Mutating a minibinder against a STAS/SEC14 domain-containing protein

Target, a STAS/SEC14 domain-containing protein from Flavobacteriia: MINQLESKKENTLIYEFSEFITQYDIKKIEKDIEKVLKNRDKVNLMLYVHVEGENIASFVEEFRAGIKYWNKLNKIAYIGKKEKWARWVVIDNFFTKFKEKYFELDDIERAWKWLNE

Starting binder: QTAAGFQEDMAAGKEVDPASLTPEVIAELERRFLAVLTRLIPPELHEEYMAAFREALRRLARRR

Predicted complex (target, then binder):
Amino acid sequence: MINQLESKKENTLIYEFSEFITQYDIKKIEKDIEKVLKNRDKVNLMLYVHVEGENIASFVEEFRAGIKYWNKLNKIAYIGKKEKWARWVVIDNFFTKFKEKYFELDDIERAWKWLNE
Amino acid sequence: QTAAGFQEDMAAGKEVDPASLTPEVIAELERRFLAVLTRLIPPELHEEYMAAFREALRRLARRR
């Protein structure tokens, strides 16, 4: 289940996720990516992930496996609570050449800074 | 399939064959990941991260 949030930058799409990702959620994101790409070379994502414990690692794996426009994404910021399961995001970054980064809810300004580097 | 090739295919979002995760490729991926940990993560956490990394590799090897 996703909810799209208002973004202050046109090259950055923001979504809030709760519970499970569906293929309809992925299709919506890909449609929104296509709209941004009409006027931009690449798209950033900021994803608020409200899952608990080790479920954020499963969320990242499912999202990566489901998104077919992967090579048109520039950077992906995952925003969530600080948990020891955040190590799964580090592992995924190893496979993505650090295209993804994890941030806590109180670190949003650092997420924006990193997305714009 | 080399570890570097596997890593590049994953980064490009390409579908990878689980059979390409041979023991040799896995060992090299683990060595490369440990090098990343040495730069970024305190040593007392390395064993925990390595265990999680091995679990991630097992999941990838099971995918179809």

All structures and effects described here were predicted by computation, and none was measured experimentally.

1. Phe33Asp on the binder sent predicted binding far below that of the reference, the best design so far and at this point the starting one. Phe33, in the second helix, had packed against the target's Ile91 and Phe94, and the variant could not be placed reliably. A short, charged side chain is probably a poor cover for such a hydrophobic surface.

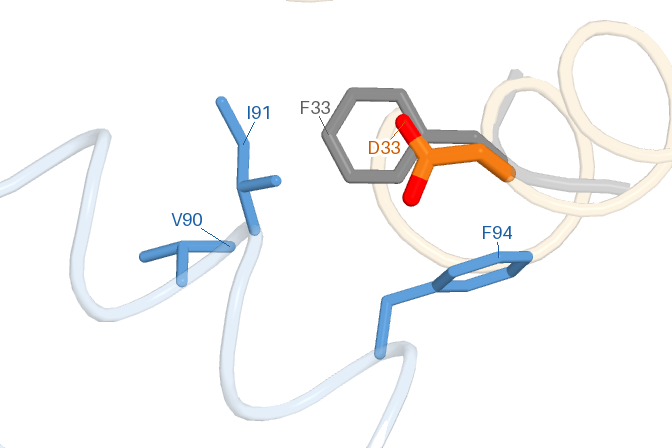
Phe33Asp overlaid on the reference pose, with the old side chain gray, the new one orange and the target's Val90, Ile91 and Phe94 blue. The close-ups each come from a single predicted structure, whose polar contacts are dashed; the text counts only contacts that most of the models share.

2. For Ala11Val, the predicted direction of binding was downward. In the first helix, Ala11 had made a backbone-to-backbone hydrogen bond with the target's Phe95 and touched Thr96 and Lys97. The variant's position was uncertain, but backbones this close presumably leave little room for a branched side chain.

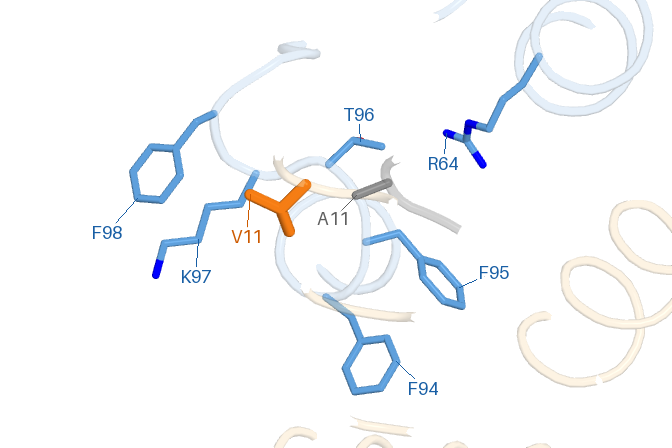
Ala11Val beside the target's Phe95, Thr96 and Lys97.

3. In the Leu29Pro variant, predicted recognition of the target was poorer. Leu29 had rested on the target's Phe94, and no dependable arrangement emerged without it. Proline lacks the backbone NH that a helix needs, so it may have distorted the binder's second helix.

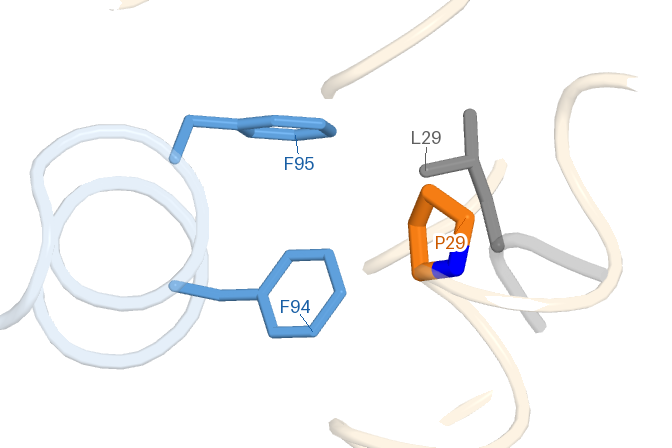
Leu29Pro overlaid on the reference pose, near the target's Phe94 and Phe95.

4. Tyr49Trp with Leu57Gln compromised predicted affinity. In the third helix, Tyr49 had lain against the target's Arg87 and Val90, while Leu57 only grazed Phe95. The modelled complex was unreliable, and either the larger ring or the loss of a hydrophobic leucine could have been responsible.

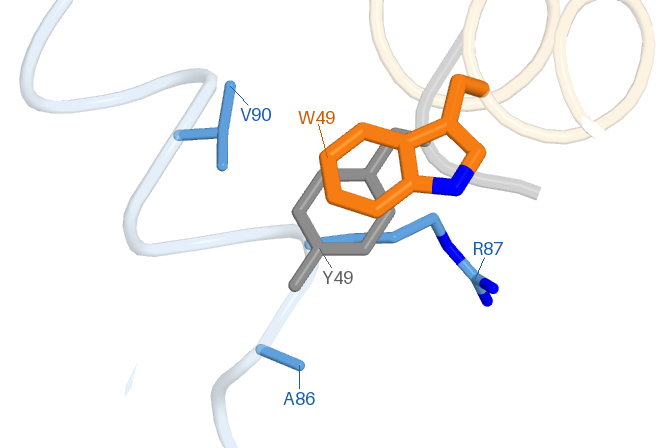
Tyr49Trp beside the target's Ala86, Arg87 and Val90.

5. Glu24Arg brought predicted binding down. Glu24, in the second helix, had made no lasting contact with the target, yet the charge reversal left the binder's placement in doubt. The contacts did not explain this result.

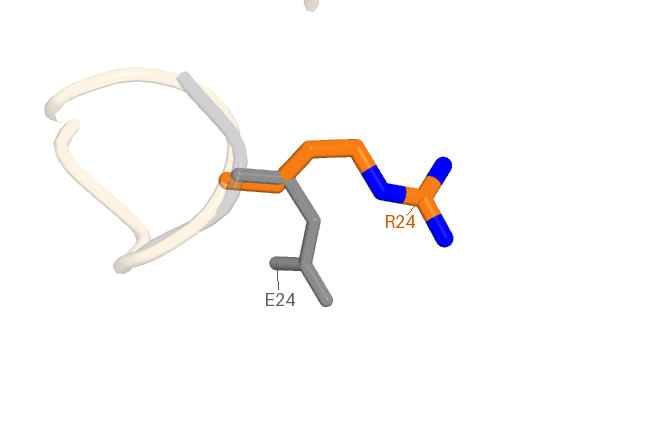
Glu24Arg overlaid on the reference pose, with no target residue close enough to draw.

6. With Phe53Asn, predicted binding moved steeply downward. From the third helix, Phe53 had reached the target's Ile91, Phe94 and Phe95, and the variant found no convincing position. A small polar amide probably could not replace a ring covering this nonpolar cluster.

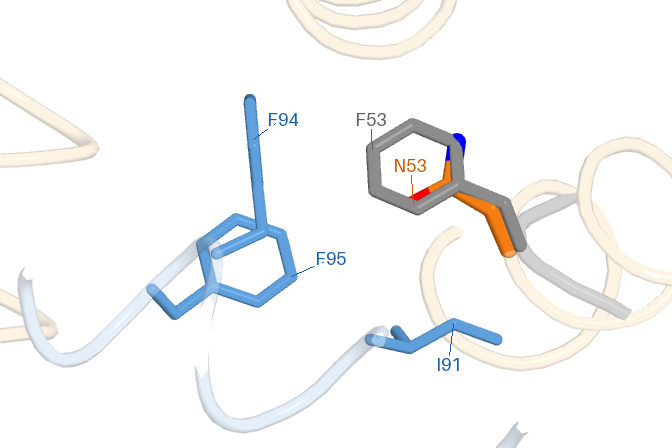
Phe53Asn overlaid on the reference pose, facing the target's Ile91, Phe94 and Phe95.

7. In the Leu40Asp variant, predicted recognition was much better. Neither leucine nor aspartate at this second-helix position touched the target steadily, but the binder's Ala56 now packed on the target's Trp88. The benefit may have been indirect, through a shift in how the helices sat. This variant became the reference.

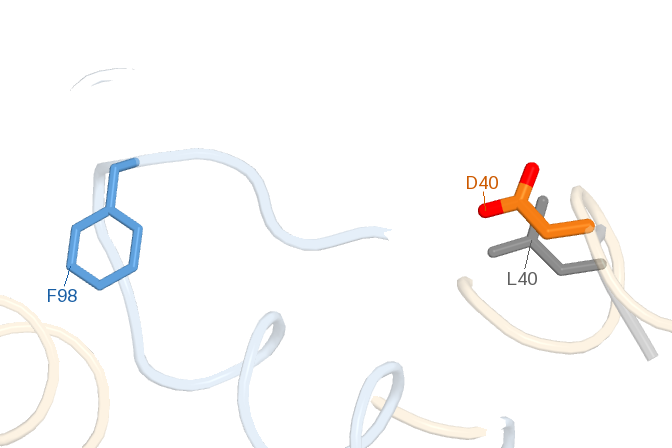
Leu40Asp near the target's Phe98.

8. Ala52Val with Phe53Thr severely compromised predicted affinity. Val52 extended alanine's contact with the target's Arg87 to Trp88 and Ile91, whereas Thr53 kept Ile91 but lost Phe94 and Phe95. Given variant 6, losing the ring was the likelier cause, although the mutations were not separated.

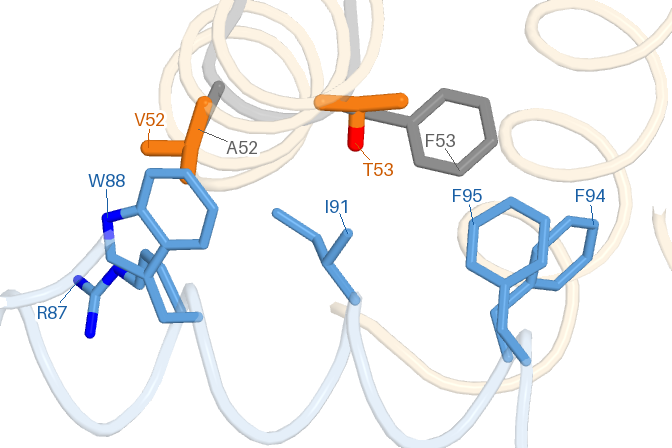
Ala52Val and Phe53Thr against the target's Arg87, Trp88, Ile91, Phe94 and Phe95.

9. Met10Phe lowered predicted binding. Like methionine, Phe10 made a backbone hydrogen bond to the target's Arg64 and packed on Arg64 and Phe95. However, the binder's Ala11 exchanged its backbone hydrogen bond with Phe95 for simple packing, and its Ala56 left the target's Trp88. The rigid ring seemed to displace the binder where flexible methionine had fitted.

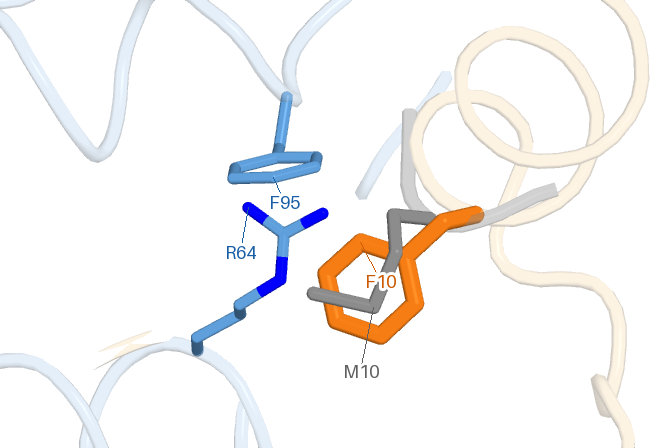
Met10Phe beside the target's Arg64 and Phe95.

10. For Val36Thr, the predicted direction was upward. Threonine, similar to valine in shape, preserved the second helix's packing on the target's Phe94, and the binder's Ala11 gained packing on Phe95. The new hydroxyl formed no hydrogen bond to the target, so a subtle adjustment of fit was a plausible explanation. The reference now carried Leu40Asp and Val36Thr.

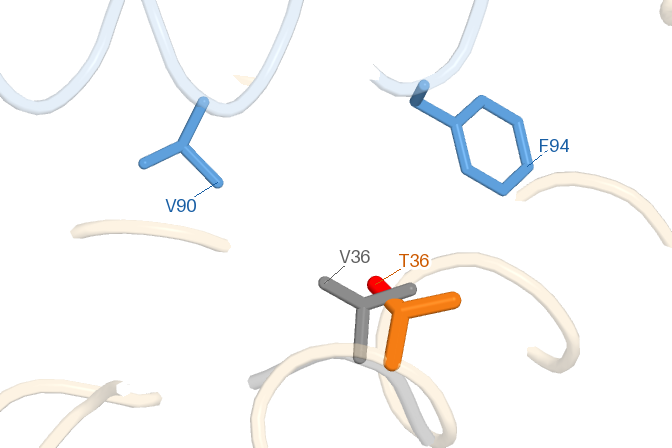
Val36Thr beside the target's Val90 and Phe94.

11. In the variant combining Ala11Ile and Glu48Lys, predicted recognition was far poorer. Ala11 had hydrogen-bonded through its backbone to the target's Trp70 and Phe95, and Glu48, in the third helix, had formed a salt bridge with Arg87. No trustworthy complex resulted. Crowding at position 11 and a positive charge facing the arginine could each have contributed.

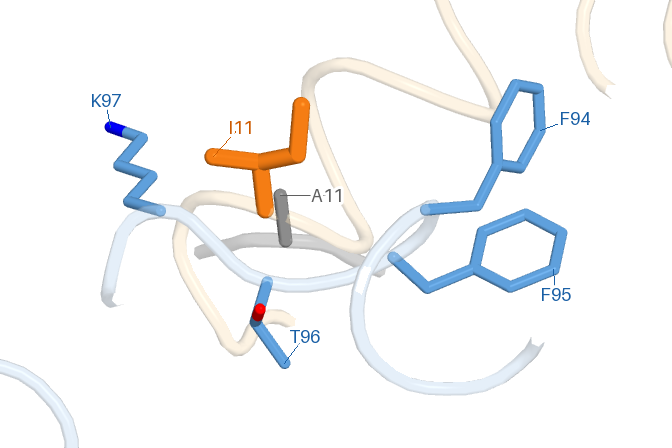
Ala11Ile overlaid on the reference pose, near the target's Phe95, Thr96 and Lys97.

12. The Leu29Tyr mutation greatly compromised predicted affinity, leaving the binding arrangement unresolved. In this reference, Leu29 only brushed the target's Phe94 and Phe95. Since both proline and tyrosine did worse, leucine may have mattered for the binder's own packing more than for direct contact.

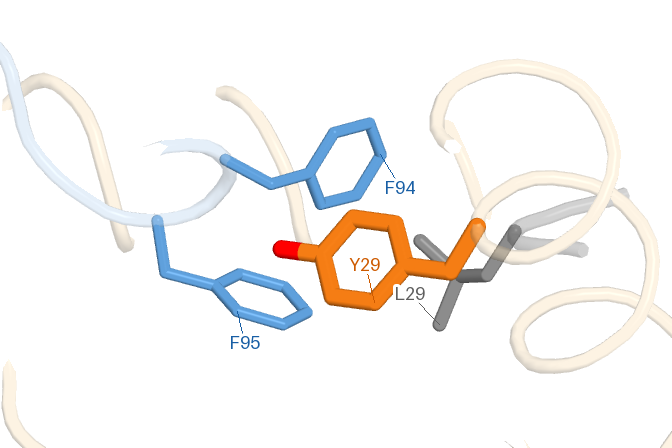
Leu29Tyr overlaid on the reference pose, near the target's Phe94 and Phe95.

13. Gly13Phe with Glu48Trp sent predicted binding sharply down. Gly13 lay in a binder loop, just within reach of the target's Trp70, and Glu48 had paired with Arg87. The variant could not be positioned with confidence. Losing either glycine's backbone freedom or the salt bridge might have accounted for this.

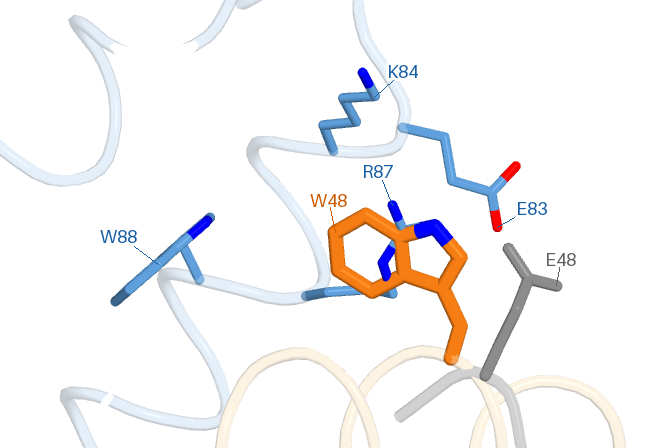
Glu48Trp overlaid on the reference pose, near the target's Glu83, Lys84, Arg87 and Trp88.

14. With Phe33Trp, predicted binding went downward. Trp33 retained phenylalanine's contacts with the target's Val90, Ile91 and Phe94, but the binder's Ala11 stopped packing on Phe95 and its Thr36 on Phe94. Taken with variant 1, this suggested a site that needed a hydrophobic ring but had limited room.

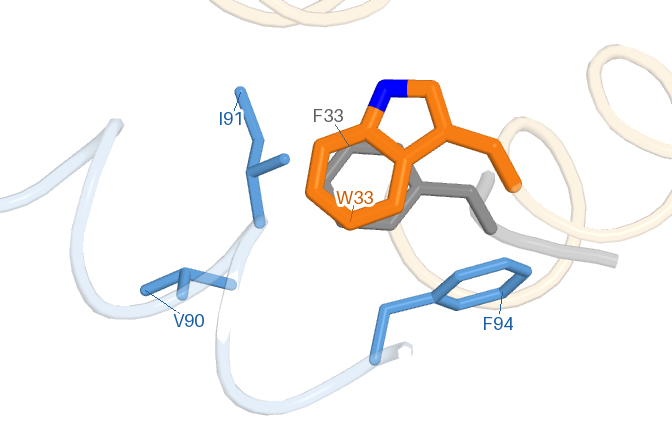
Phe33Trp against the target's Val90, Ile91 and Phe94.

15. In the Phe53Arg variant, predicted recognition was much poorer, and no credible complex was obtained. Arginine had the length to reach the target's Ile91, Phe94 and Phe95, but would have brought a charge into them. As with asparagine and threonine, the missing feature was probably a broad nonpolar face.

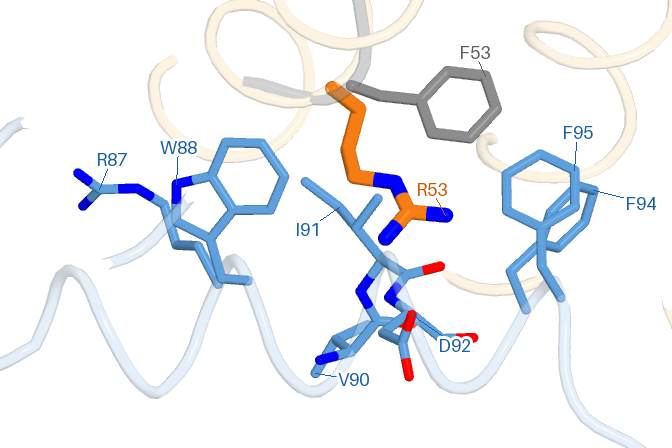
Phe53Arg overlaid on the reference pose, near the target's Ile91, Asp92, Phe94 and Phe95.

16. Arg32Ile with Tyr49Phe heavily compromised predicted affinity. Arg32 had packed on the target's Phe94, and Tyr49 on Arg87 and Val90; where the variant sat was unclear. Arginine can lie along an aromatic ring in a way that isoleucine cannot, and phenylalanine lacks tyrosine's hydroxyl, but neither change was tried alone.

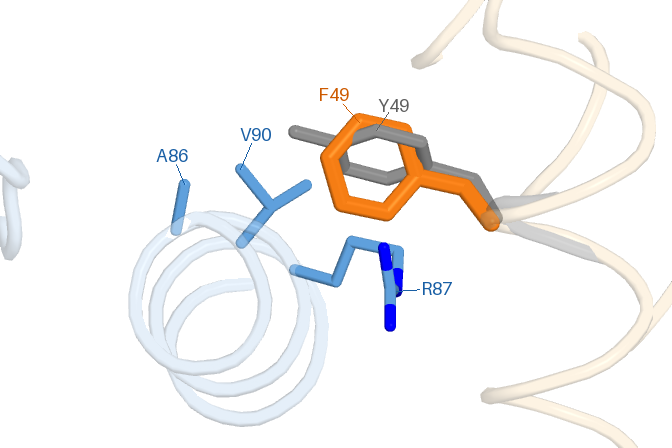
Tyr49Phe overlaid on the reference pose, near the target's Ala86, Arg87 and Val90.

17. Ala11Val with Phe53Asn took predicted binding far down. Val11 kept the backbone hydrogen bond to the target's Trp70 and packed on Phe95, Thr96 and Lys97, but lost the backbone bond to Phe95. Asn53 touched only Ile91, giving up Phe94 and Phe95. Each mutation had been unfavorable alone, and these lost contacts suggested why.

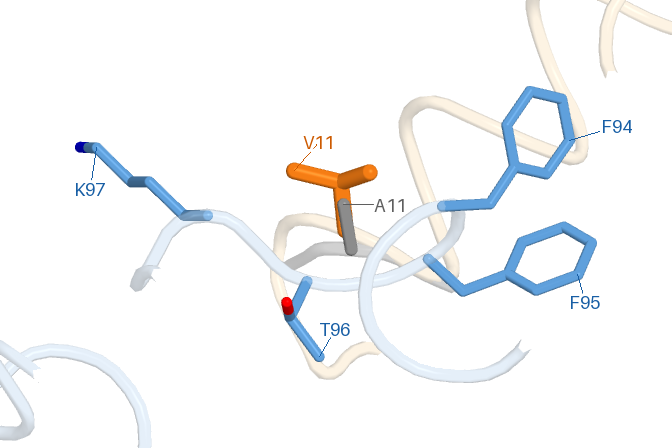
Ala11Val beside the target's Phe94, Phe95, Thr96 and Lys97.

18. For Leu45Gly with Ala52Thr, the predicted direction was upward. Leu45 had only skimmed the target's Glu83, and glycine made no stable contact. Ala52 had by now been barely in touch with Arg87 and Ile91, whereas Thr52 hydrogen-bonded to Arg87 and packed on Trp88 and Ile91. Threonine's hydroxyl and methyl appeared to suit this partly polar site, though the gain could not be assigned to either mutation. Both were carried into the reference.

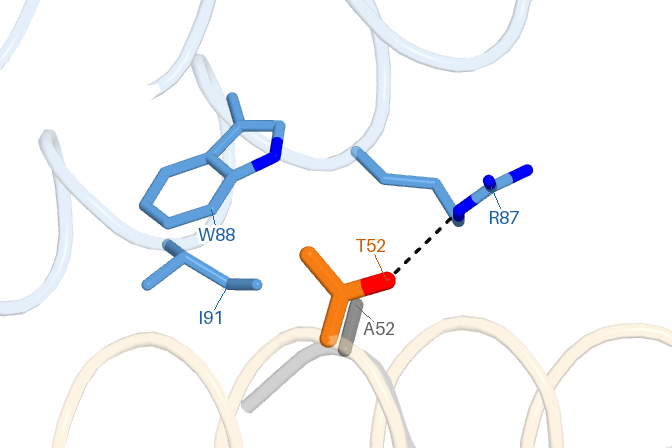
Ala52Thr against the target's Arg87, Trp88 and Ile91.

19. In the Ala12Ile variant, predicted recognition was far poorer. Ala12, in the first helix, had lightly touched the target's Trp70, Asn71 and Lys97, and the variant had no well-defined placement. As at neighboring position 11, a branched side chain may have been too bulky.

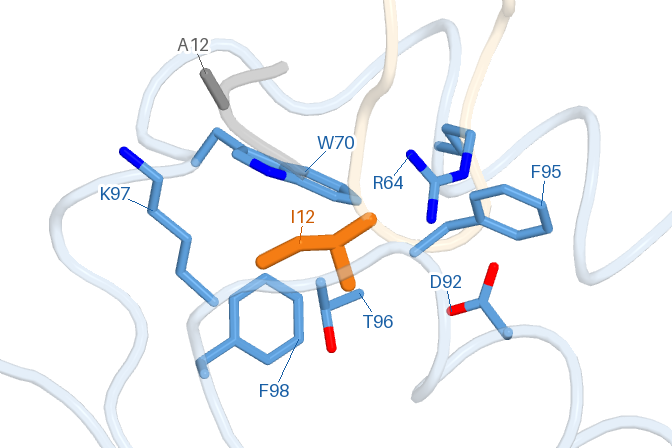
Ala12Ile overlaid on the reference pose, near the target's Trp70, Thr96 and Lys97.

The best design overall was variant 18, which carried Val36Thr, Leu40Asp, Leu45Gly and Ala52Thr. Its interface was modelled with confidence, and it was predicted to bind far better than the starting binder.

Final binder: QTAAGFQEDMAAGKEVDPASLTPEVIAELERRFLATLTRDIPPEGHEEYMATFREALRRLARRR

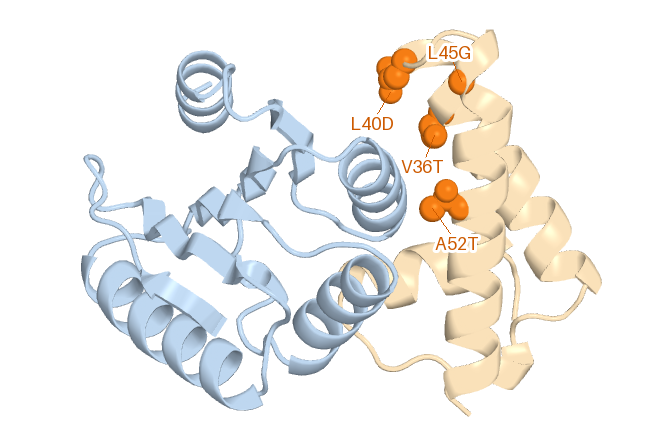
The final complex, with the target pale blue, the binder pale orange and the side chains that differ from the start as orange spheres.

The predictions favored a binder that covered the target's hydrophobic patch of Val90, Ile91, Phe94 and Phe95. Phenylalanine suited binder positions 33 and 53, supported by Phe6, Gln7, Met10, Arg32 and Tyr49. They also favored small alanines at binder positions 11 and 12, which probably let the backbone of Ala11 reach the target's Trp70 and Phe95.

Around this patch, the preferred design placed Thr52 against the target's Arg87, Trp88 and Ile91, and Ala56 against Trp88. Salt bridges joined binder Glu8 to target Lys97, binder Arg59 to target Glu54 and Glu61, and binder Arg63 to Glu61, though these were never varied. Binder Glu48 ended up packed on the target's Arg87 and close to the like-charged Glu83, and was only ever replaced alongside another mutation. Asp40 and Thr36 were favored without making new target contacts of their own.

The predictions argued against polar or charged replacements for either central phenylalanine, extra bulk at binder positions 11, 12 and 33, a rigid ring at 10, proline or tyrosine at 29, and charge reversal at 24.